Interviewer: What is the target, and where does the antibody sit on it?

Designer: It is a DNA-binding HxlR family transcriptional regulator from Bacteroidota. The antibody Fv covers a site made mostly of helices and loops. Every structure and outcome here is computed, not measured.

Interviewer: The target sequence is: MKKENSTNSINSQYLLNTCDFNYVLQLISGRWKSQIIFSIAHGNNRFSLIKNDLENISDQVLGRQLKMLEKEGIIERAEISETIPKGIKYTFTQKADSLIPLLRQLCYWGGQNRLTE

The starting Fv, numbered sequentially along each chain, is: VH: EVQLVESGAEVKKPGSSVKVSCKASGGIFINFTISWVRQAPGQGLEWMGRIFILVPDTRYAQKFQGRVTITADESTSTAYMELSSLRSEDTAVYYCARLINNDDDDPKDYWGQGTTVTVSS VL: QSALTQPASVSGSLGQSVTISCTGTSSLNLGLLRVSWYQQHPGKAPNLMIYDSKRASGVSNRFSGSKSGNTASLTISGLQAEDEADYYCSSKPARNRVVFGGGTKLTVL

The predicted pose of the binder on its target:
Amino acid sequence: MKKENSTNSINSQYLLNTCDFNYVLQLISGRWKSQIIFSIAHGNNRFSLIKNDLENISDQVLGRQLKMLEKEGIIERAEISETIPKGIKYTFTQKADSLIPLLRQLCYWGGQNRLTE
Amino acid sequence: EVQLVESGAEVKKPGSSVKVSCKASGGIFINFTISWVRQAPGQGLEWMGRIFILVPDTRYAQKFQGRVTITADESTSTAYMELSSLRSEDTAVYYCARLINNDDDDPKDYWGQGTTVTVSS
Amino acid sequence: QSALTQPASVSGSLGQSVTISCTGTSSLNLGLLRVSWYQQHPGKAPNLMIYDSKRASGVSNRFSGSKSGNTASLTISGLQAEDEADYYCSSKPARNRVVFGGGTKLTVL
């Protein structure tokens, strides 16, 4: 435990407890998470389809990012019944269905407000 | 059922621009990816570019980079393709299409009826 | 970057089978991609027949798709007069870009 009487430590815990926006930032942060989310929204619902859509991502990195998104309840795995061995597809959860429109609004805002120079 | 209806045929002079519309119905427009594919008389299919409306995200074929602009208007559920600096070799039928993107059990595409653009001097 | 290479034409007799090939390049490796096959009759928009190994809805089981290495194949068995058309292969490299093959004219003798 970092020193208990630090004003900075106490203020950080307070701000995290009162500002749920930081949870959202951590959920979508990094080079790949938002790209994976929008790739799946685009219809790329198989590991190979997502990998092909995203240039220069390794299997190891993609596998980790998908596991993190699954652990956070953004995606879930489903079996594809017609394959042998059974294939896996990734689908959005109800949690993600409510998040994606908000991410889209942020993309729109970014497009309207980014500096062109 | 998803349907794509394109604007009517156009006759254009060299050096001008054409803007073809593609009105979508049936389904959730912001989730669509709309491609534009042209076909000159007696020639094959040529992909020009696409827009993923949700983000939005637009990609163009190298051949058309700088001459083509693909946009969408969510309020009218309509995608547009504008081709500038027209030449006689741009005479073609222009299709909009929602092409299959995933390994769904029942694969489907949706194509517009095609828009004939004639460029003549 | 283009090219999916198809033969310019193929022909077969009624009731026979034909195979139309589609070969990628070193930079467009079909072994790593999904391949679609389209049928186009004159004056009509292309019609999706095969997505990778699956037939599109309403497509006869006479049509099948396969892939070996960097070559995809469309096989049409029991040829009928209405099978006479142009056939295109297609694939999607990165960023959901799309590439079409040059097309193959099928003549039914």

What does VH Arg50Lys do?

Designer: It scores below the start. The arginine only grazes target His42, yet with lysine the pose becomes uncertain. Keeping the positive charge is apparently not enough.

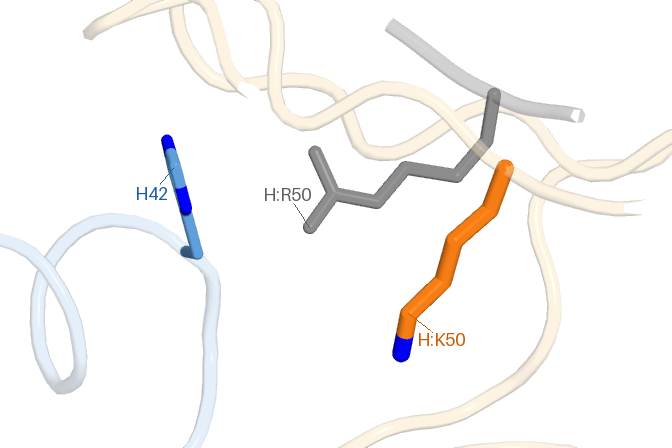
VH Arg50Lys beside target His42, with the old side chain gray, the new one orange and the target blue. Dashes in these pictures mark polar contacts in a single prediction; the description keeps to bonds found in a majority of the models.

Interviewer: And VH Asp105Asn?

Designer: That is a predicted loss, so the start remains the current lead. The aspartate scarcely reaches target Ile80, and the asparagine cannot be placed reliably, so contacts leave the loss unexplained.

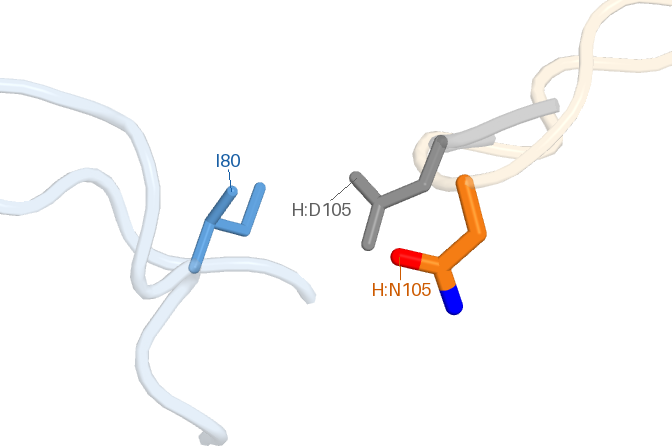
VH Asp105Asn, laid onto the earlier design's pose, near target Ile80.

Interviewer: What about VH Val55Phe, in CDR-H2?

Designer: Predicted affinity rises sharply, and this becomes the current lead. Valine touches target Phe38 and Cys107; phenylalanine keeps both and adds Ala41, Leu103 and Arg104. The larger ring probably fills a mostly nonpolar hollow between helices. Nearby, VH Arg50 settles against target His42, while VH Leu54 loses its packing against Arg104.

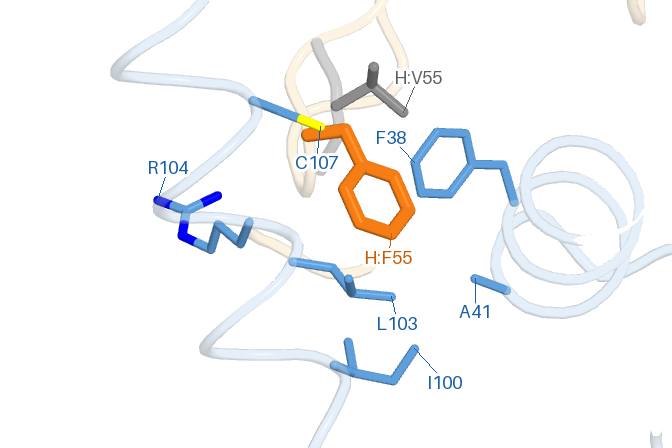
VH Val55Phe among target Phe38, Ala41, Ile100, Leu103, Arg104 and Cys107.

Interviewer: How does VL Ala94Arg compare?

Designer: It is predicted to bind worse. Both side chains rest against target Glu55, and arginine adds a salt bridge to it, but neighboring VL Arg95 loses its own. The bridge merely changes hands, which leaves the decline without a clear cause.

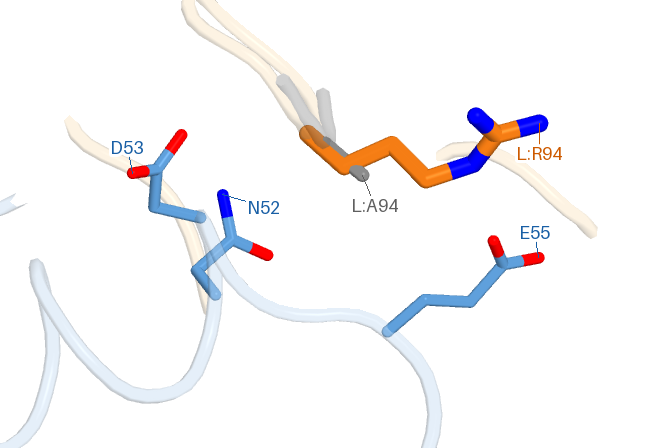
VL Ala94Arg with target Asn52, Asp53 and Glu55.

Interviewer: What happens with VH Phe55Tyr?

Designer: It scores far below the current lead, with no dependable pose. Phenylalanine lies among target Phe38, Ala41, Leu103 and Cys107, where an added hydroxyl may lack room or a hydrogen-bond partner.

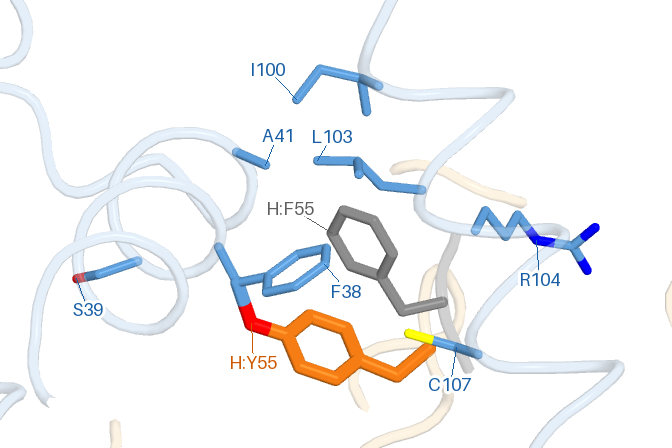
VH Phe55Tyr amid target residues including Phe38, Ser39, Leu103 and Cys107.

Interviewer: And the pair VL Arg34Pro + VL Arg95Gly?

Designer: The score is about level, so neither is kept. Proline removes a positive charge near target Arg46, but gives up a hydrogen bond to Ser48 and most contact with Leu49. Glycine loses the links to target Gln35 and Glu55 while retaining backbone hydrogen bonds to Asp53. The effects could be small or could cancel.

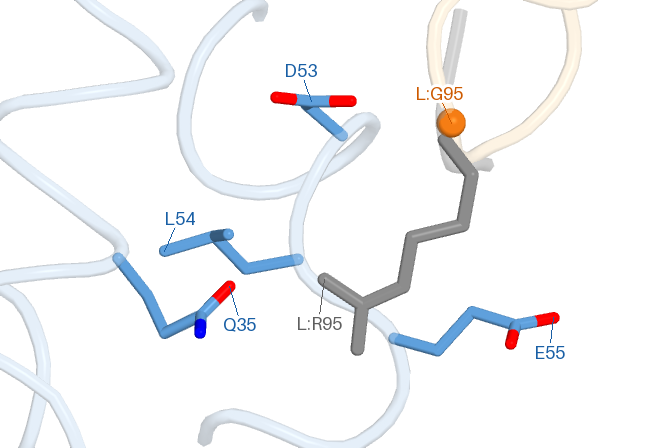
VL Arg95Gly with target Gln35, Asp53, Leu54 and Glu55.

Interviewer: How does VH Asp103Pro + VL Pro93Gly fare?

Designer: It brings a predicted gain, and both substitutions join the current lead. In CDR-H3, proline trades a salt bridge with target Arg46 for packing across Asn45, Arg46 and Leu49. VH Asn102 and VH Asp104 gain hydrogen bonds to target Asn45, though others to His42 and Ser48 disappear. VL position 93 only brushes target Asn52 either way. Proline may shape its loop favorably, but the credit cannot be divided.

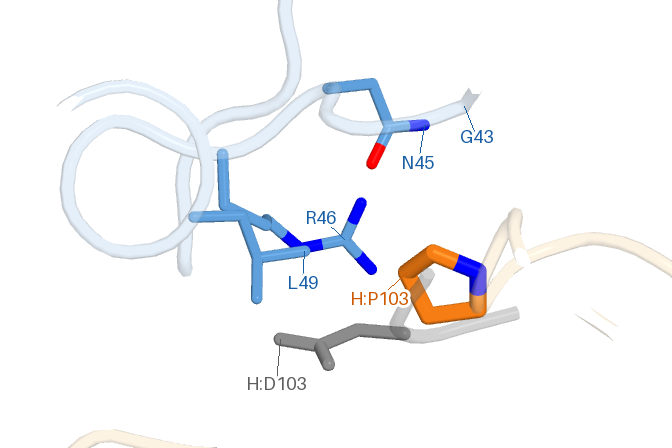
VH Asp103Pro with target Gly43, Asn45, Arg46 and Leu49.

Interviewer: What about its neighbor, VH Asp104Asn?

Designer: Predicted affinity falls. Aspartate hydrogen-bonds to target Asn45 and forms salt bridges with Arg46 and Lys89, whereas the neutral amide makes only glancing contact. This basic patch seems to favor a negative charge.

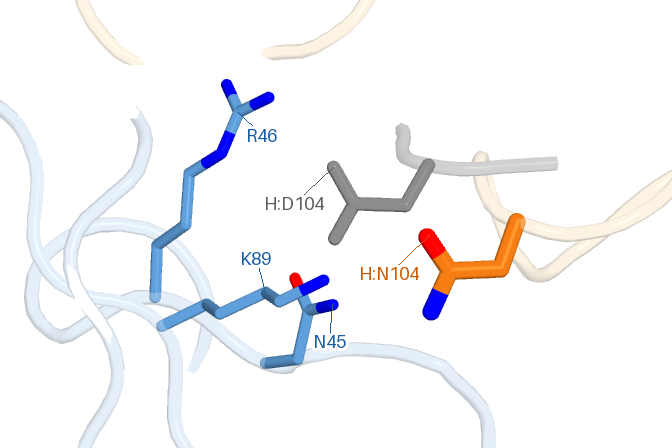
VH Asp104Asn with target Asn45, Arg46 and Lys89.

Interviewer: And VL Arg95Gln?

Designer: It roughly ties with the current lead and is not adopted. The salt bridge to target Glu55 goes, while the backbone hydrogen bonds to Asp53 stay. The main chain appears to matter more here than the charge.

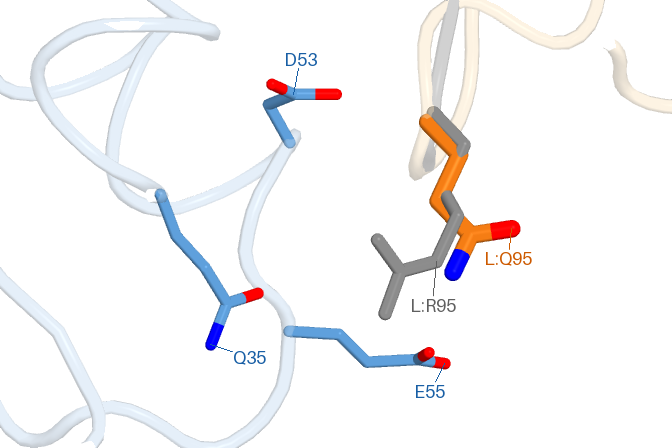
VL Arg95Gln with target Gln35, Asp53 and Glu55.

Interviewer: What comes of VH Phe55Leu + VL Ala94Leu?

Designer: A large predicted loss. VH Leu55 keeps target Phe38 but misses Ala41 and Cys107, and VL Leu94 leaves target Glu55. Contacts with target Tyr108 also vanish. An underfilled hollow is plausible, although either substitution could contribute.

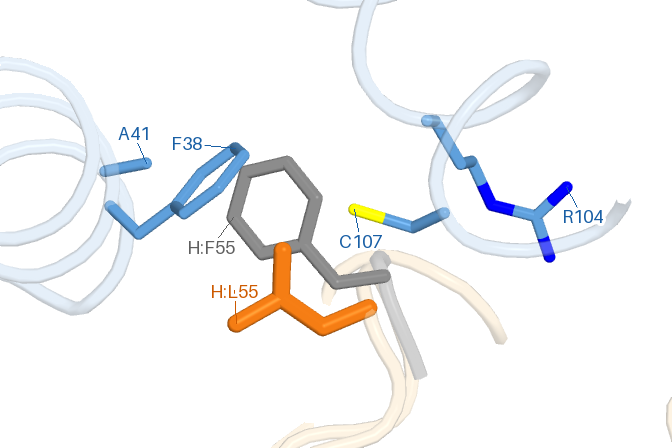
VH Phe55Leu with target Phe38, Ala41, Arg104 and Cys107.

Interviewer: How about VH Ile30Tyr, in CDR-H1?

Designer: Predicted affinity is essentially unchanged, and isoleucine stays. Both side chains lie against target Arg104, so the ring finds no new partner.

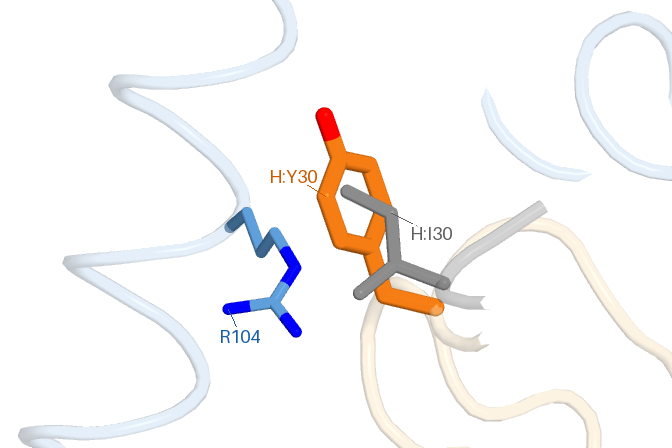
VH Ile30Tyr beside target Arg104.

Interviewer: And VH Phe52Met?

Designer: That candidate is far inferior by the score. Phenylalanine presses against target Ala41 and His42, and a flexible methionine may be a poor replacement for its flat face. The new pose is too uncertain to confirm that.

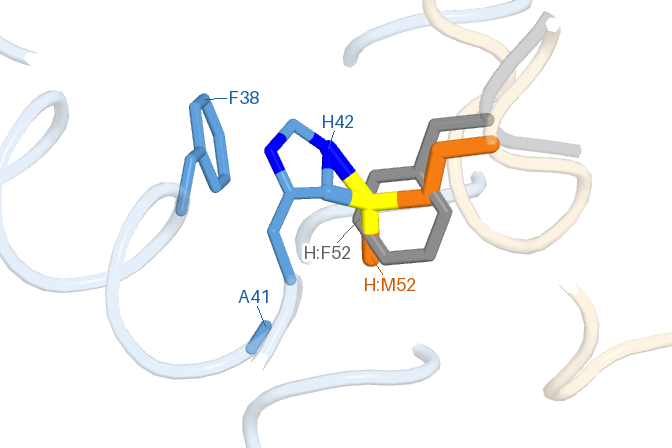
VH Phe52Met with target Phe38, Ala41 and His42.

Interviewer: What does VH Phe55Ile + VH Asn102Arg give?

Designer: It is predicted to bind much worse, and its placement is unreliable. It replaces both the ring against target Phe38, Ala41 and Cys107 and the asparagine that meets Gly43 and Asn45. Either change could be responsible.

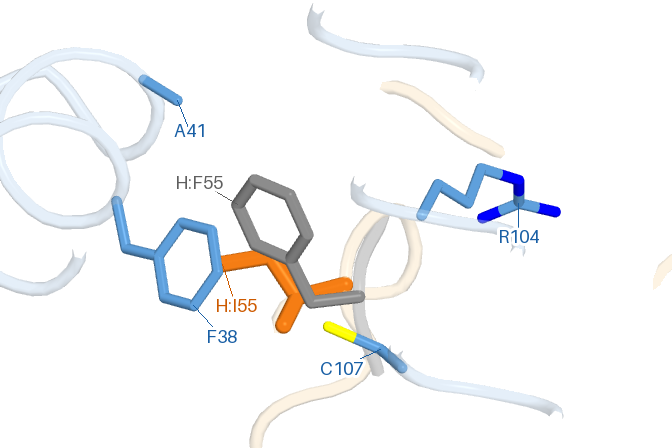
VH Phe55Ile, laid onto the earlier design's pose, with target Phe38, Ala41, Arg104 and Cys107.

Interviewer: What about VH Pro56Phe?

Designer: It scores above the current lead and replaces it. Proline packs only against target Tyr108, while phenylalanine spans Arg104, Cys107 and Tyr108. VH Phe55 also regains target Leu103. Broader coverage of this helix seems to outweigh a lost hydrogen bond between VH Glu74 and target Tyr108.

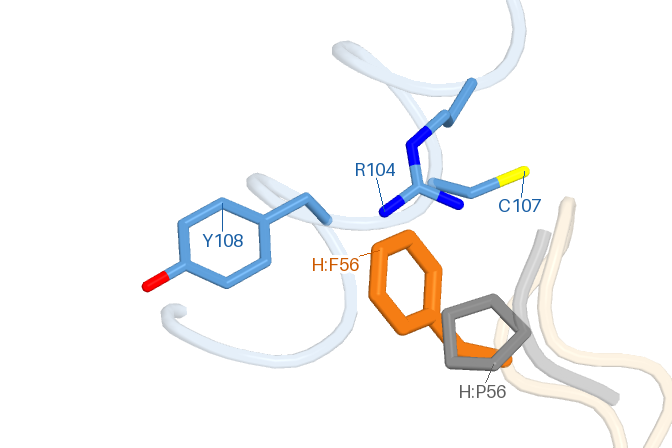
VH Pro56Phe with target Arg104, Cys107 and Tyr108.

Interviewer: And VL Arg34Lys, in CDR-L1?

Designer: The score hardly moves, so arginine remains. Lysine adds contact with target Leu49 but still holds a positive charge near Arg46.

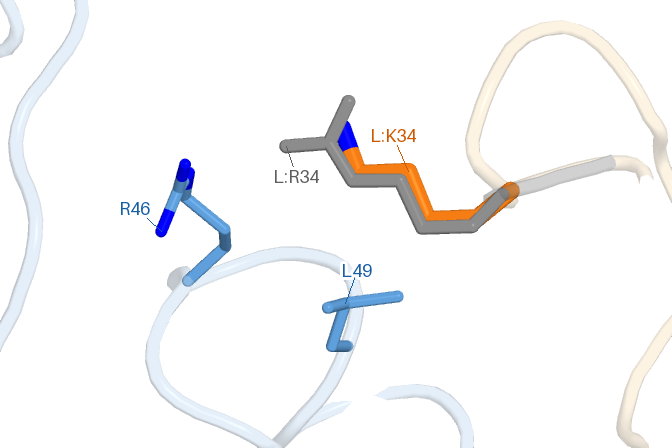
VL Arg34Lys with target Arg46 and Leu49.

Interviewer: How does VH Thr33Asn do?

Designer: Predicted affinity falls steeply. Threonine both hydrogen-bonds to and rests against target His42, while asparagine holds no stable contact. VH Arg50 and VH Asn101 also lose their packing there, and VH Phe52 loses target Ala41. The compact threonine probably lets this whole cluster fit.

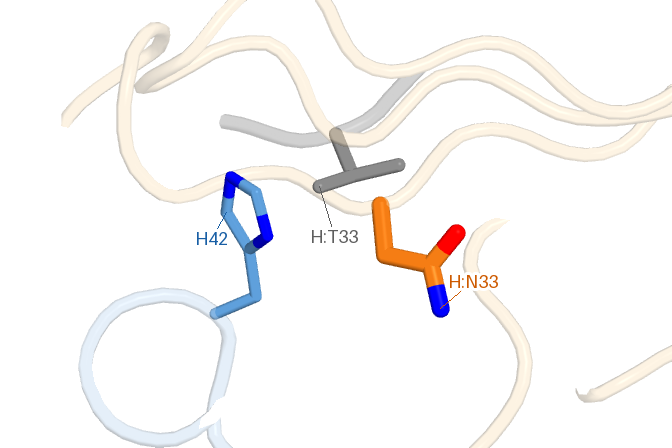
VH Thr33Asn beside target His42.

Interviewer: And VL Asn96Val?

Designer: It scores about the same and is not kept. Valine loses side-chain hydrogen bonds to target His42 and Asn44, but preserves the His42 packing and the backbone bond to Asp53. VH Asn101 gains hydrogen bonds to target Asn44 and the His42 backbone, which may compensate.

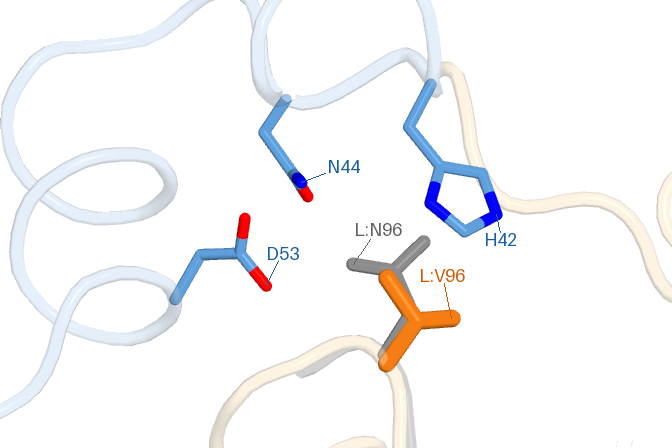
VL Asn96Val with target His42, Asn44 and Asp53.

Interviewer: Which candidate is best overall?

Designer: VH Val55Phe + VH Pro56Phe + VH Asp103Pro + VL Pro93Gly, which scores far above the start and has a confidently predicted interface.

Its sequence is: VH: EVQLVESGAEVKKPGSSVKVSCKASGGIFINFTISWVRQAPGQGLEWMGRIFILFFDTRYAQKFQGRVTITADESTSTAYMELSSLRSEDTAVYYCARLINNPDDDPKDYWGQGTTVTVSS VL: QSALTQPASVSGSLGQSVTISCTGTSSLNLGLLRVSWYQQHPGKAPNLMIYDSKRASGVSNRFSGSKSGNTASLTISGLQAEDEADYYCSSKGARNRVVFGGGTKLTVL

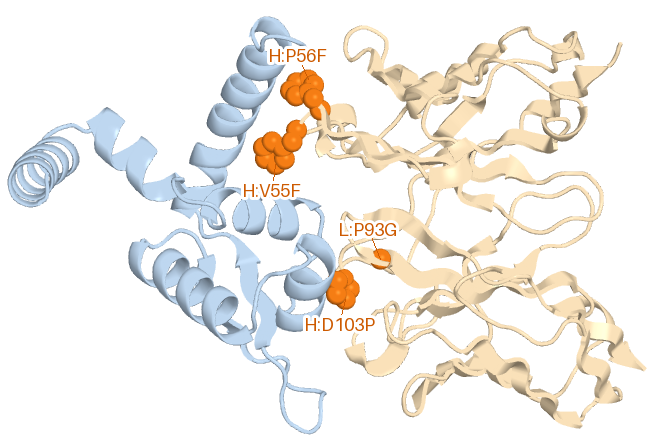
The final complex, with the target pale blue, the binder pale orange and side chains that differ from the start as orange spheres.

Interviewer: What does this target want from a binder?

Designer: The predictions favor phenylalanine at VH 55 and 56, covering the helical surface around target Phe38, Cys107 and Tyr108. Around target His42, they favor an aromatic ring at VH 52 and a small hydroxyl-bearing threonine at VH 33. Facing target Arg46 and Lys89, they prefer an acid at VH 104, with VH Pro103 and VL Gly93 favored as a pair. VH 30 and VL 34, 95 and 96 tolerate the replacements tried, with the last two keeping their backbone bonds to target Asp53.

They argue against tyrosine at VH 55, and possibly leucine or isoleucine, which appear only in paired substitutions. They also disfavor methionine at VH 52, asparagine at VH 33, lysine at VH 50, arginine at VL 94, and neutralizing the aspartate at VH 104 or 105.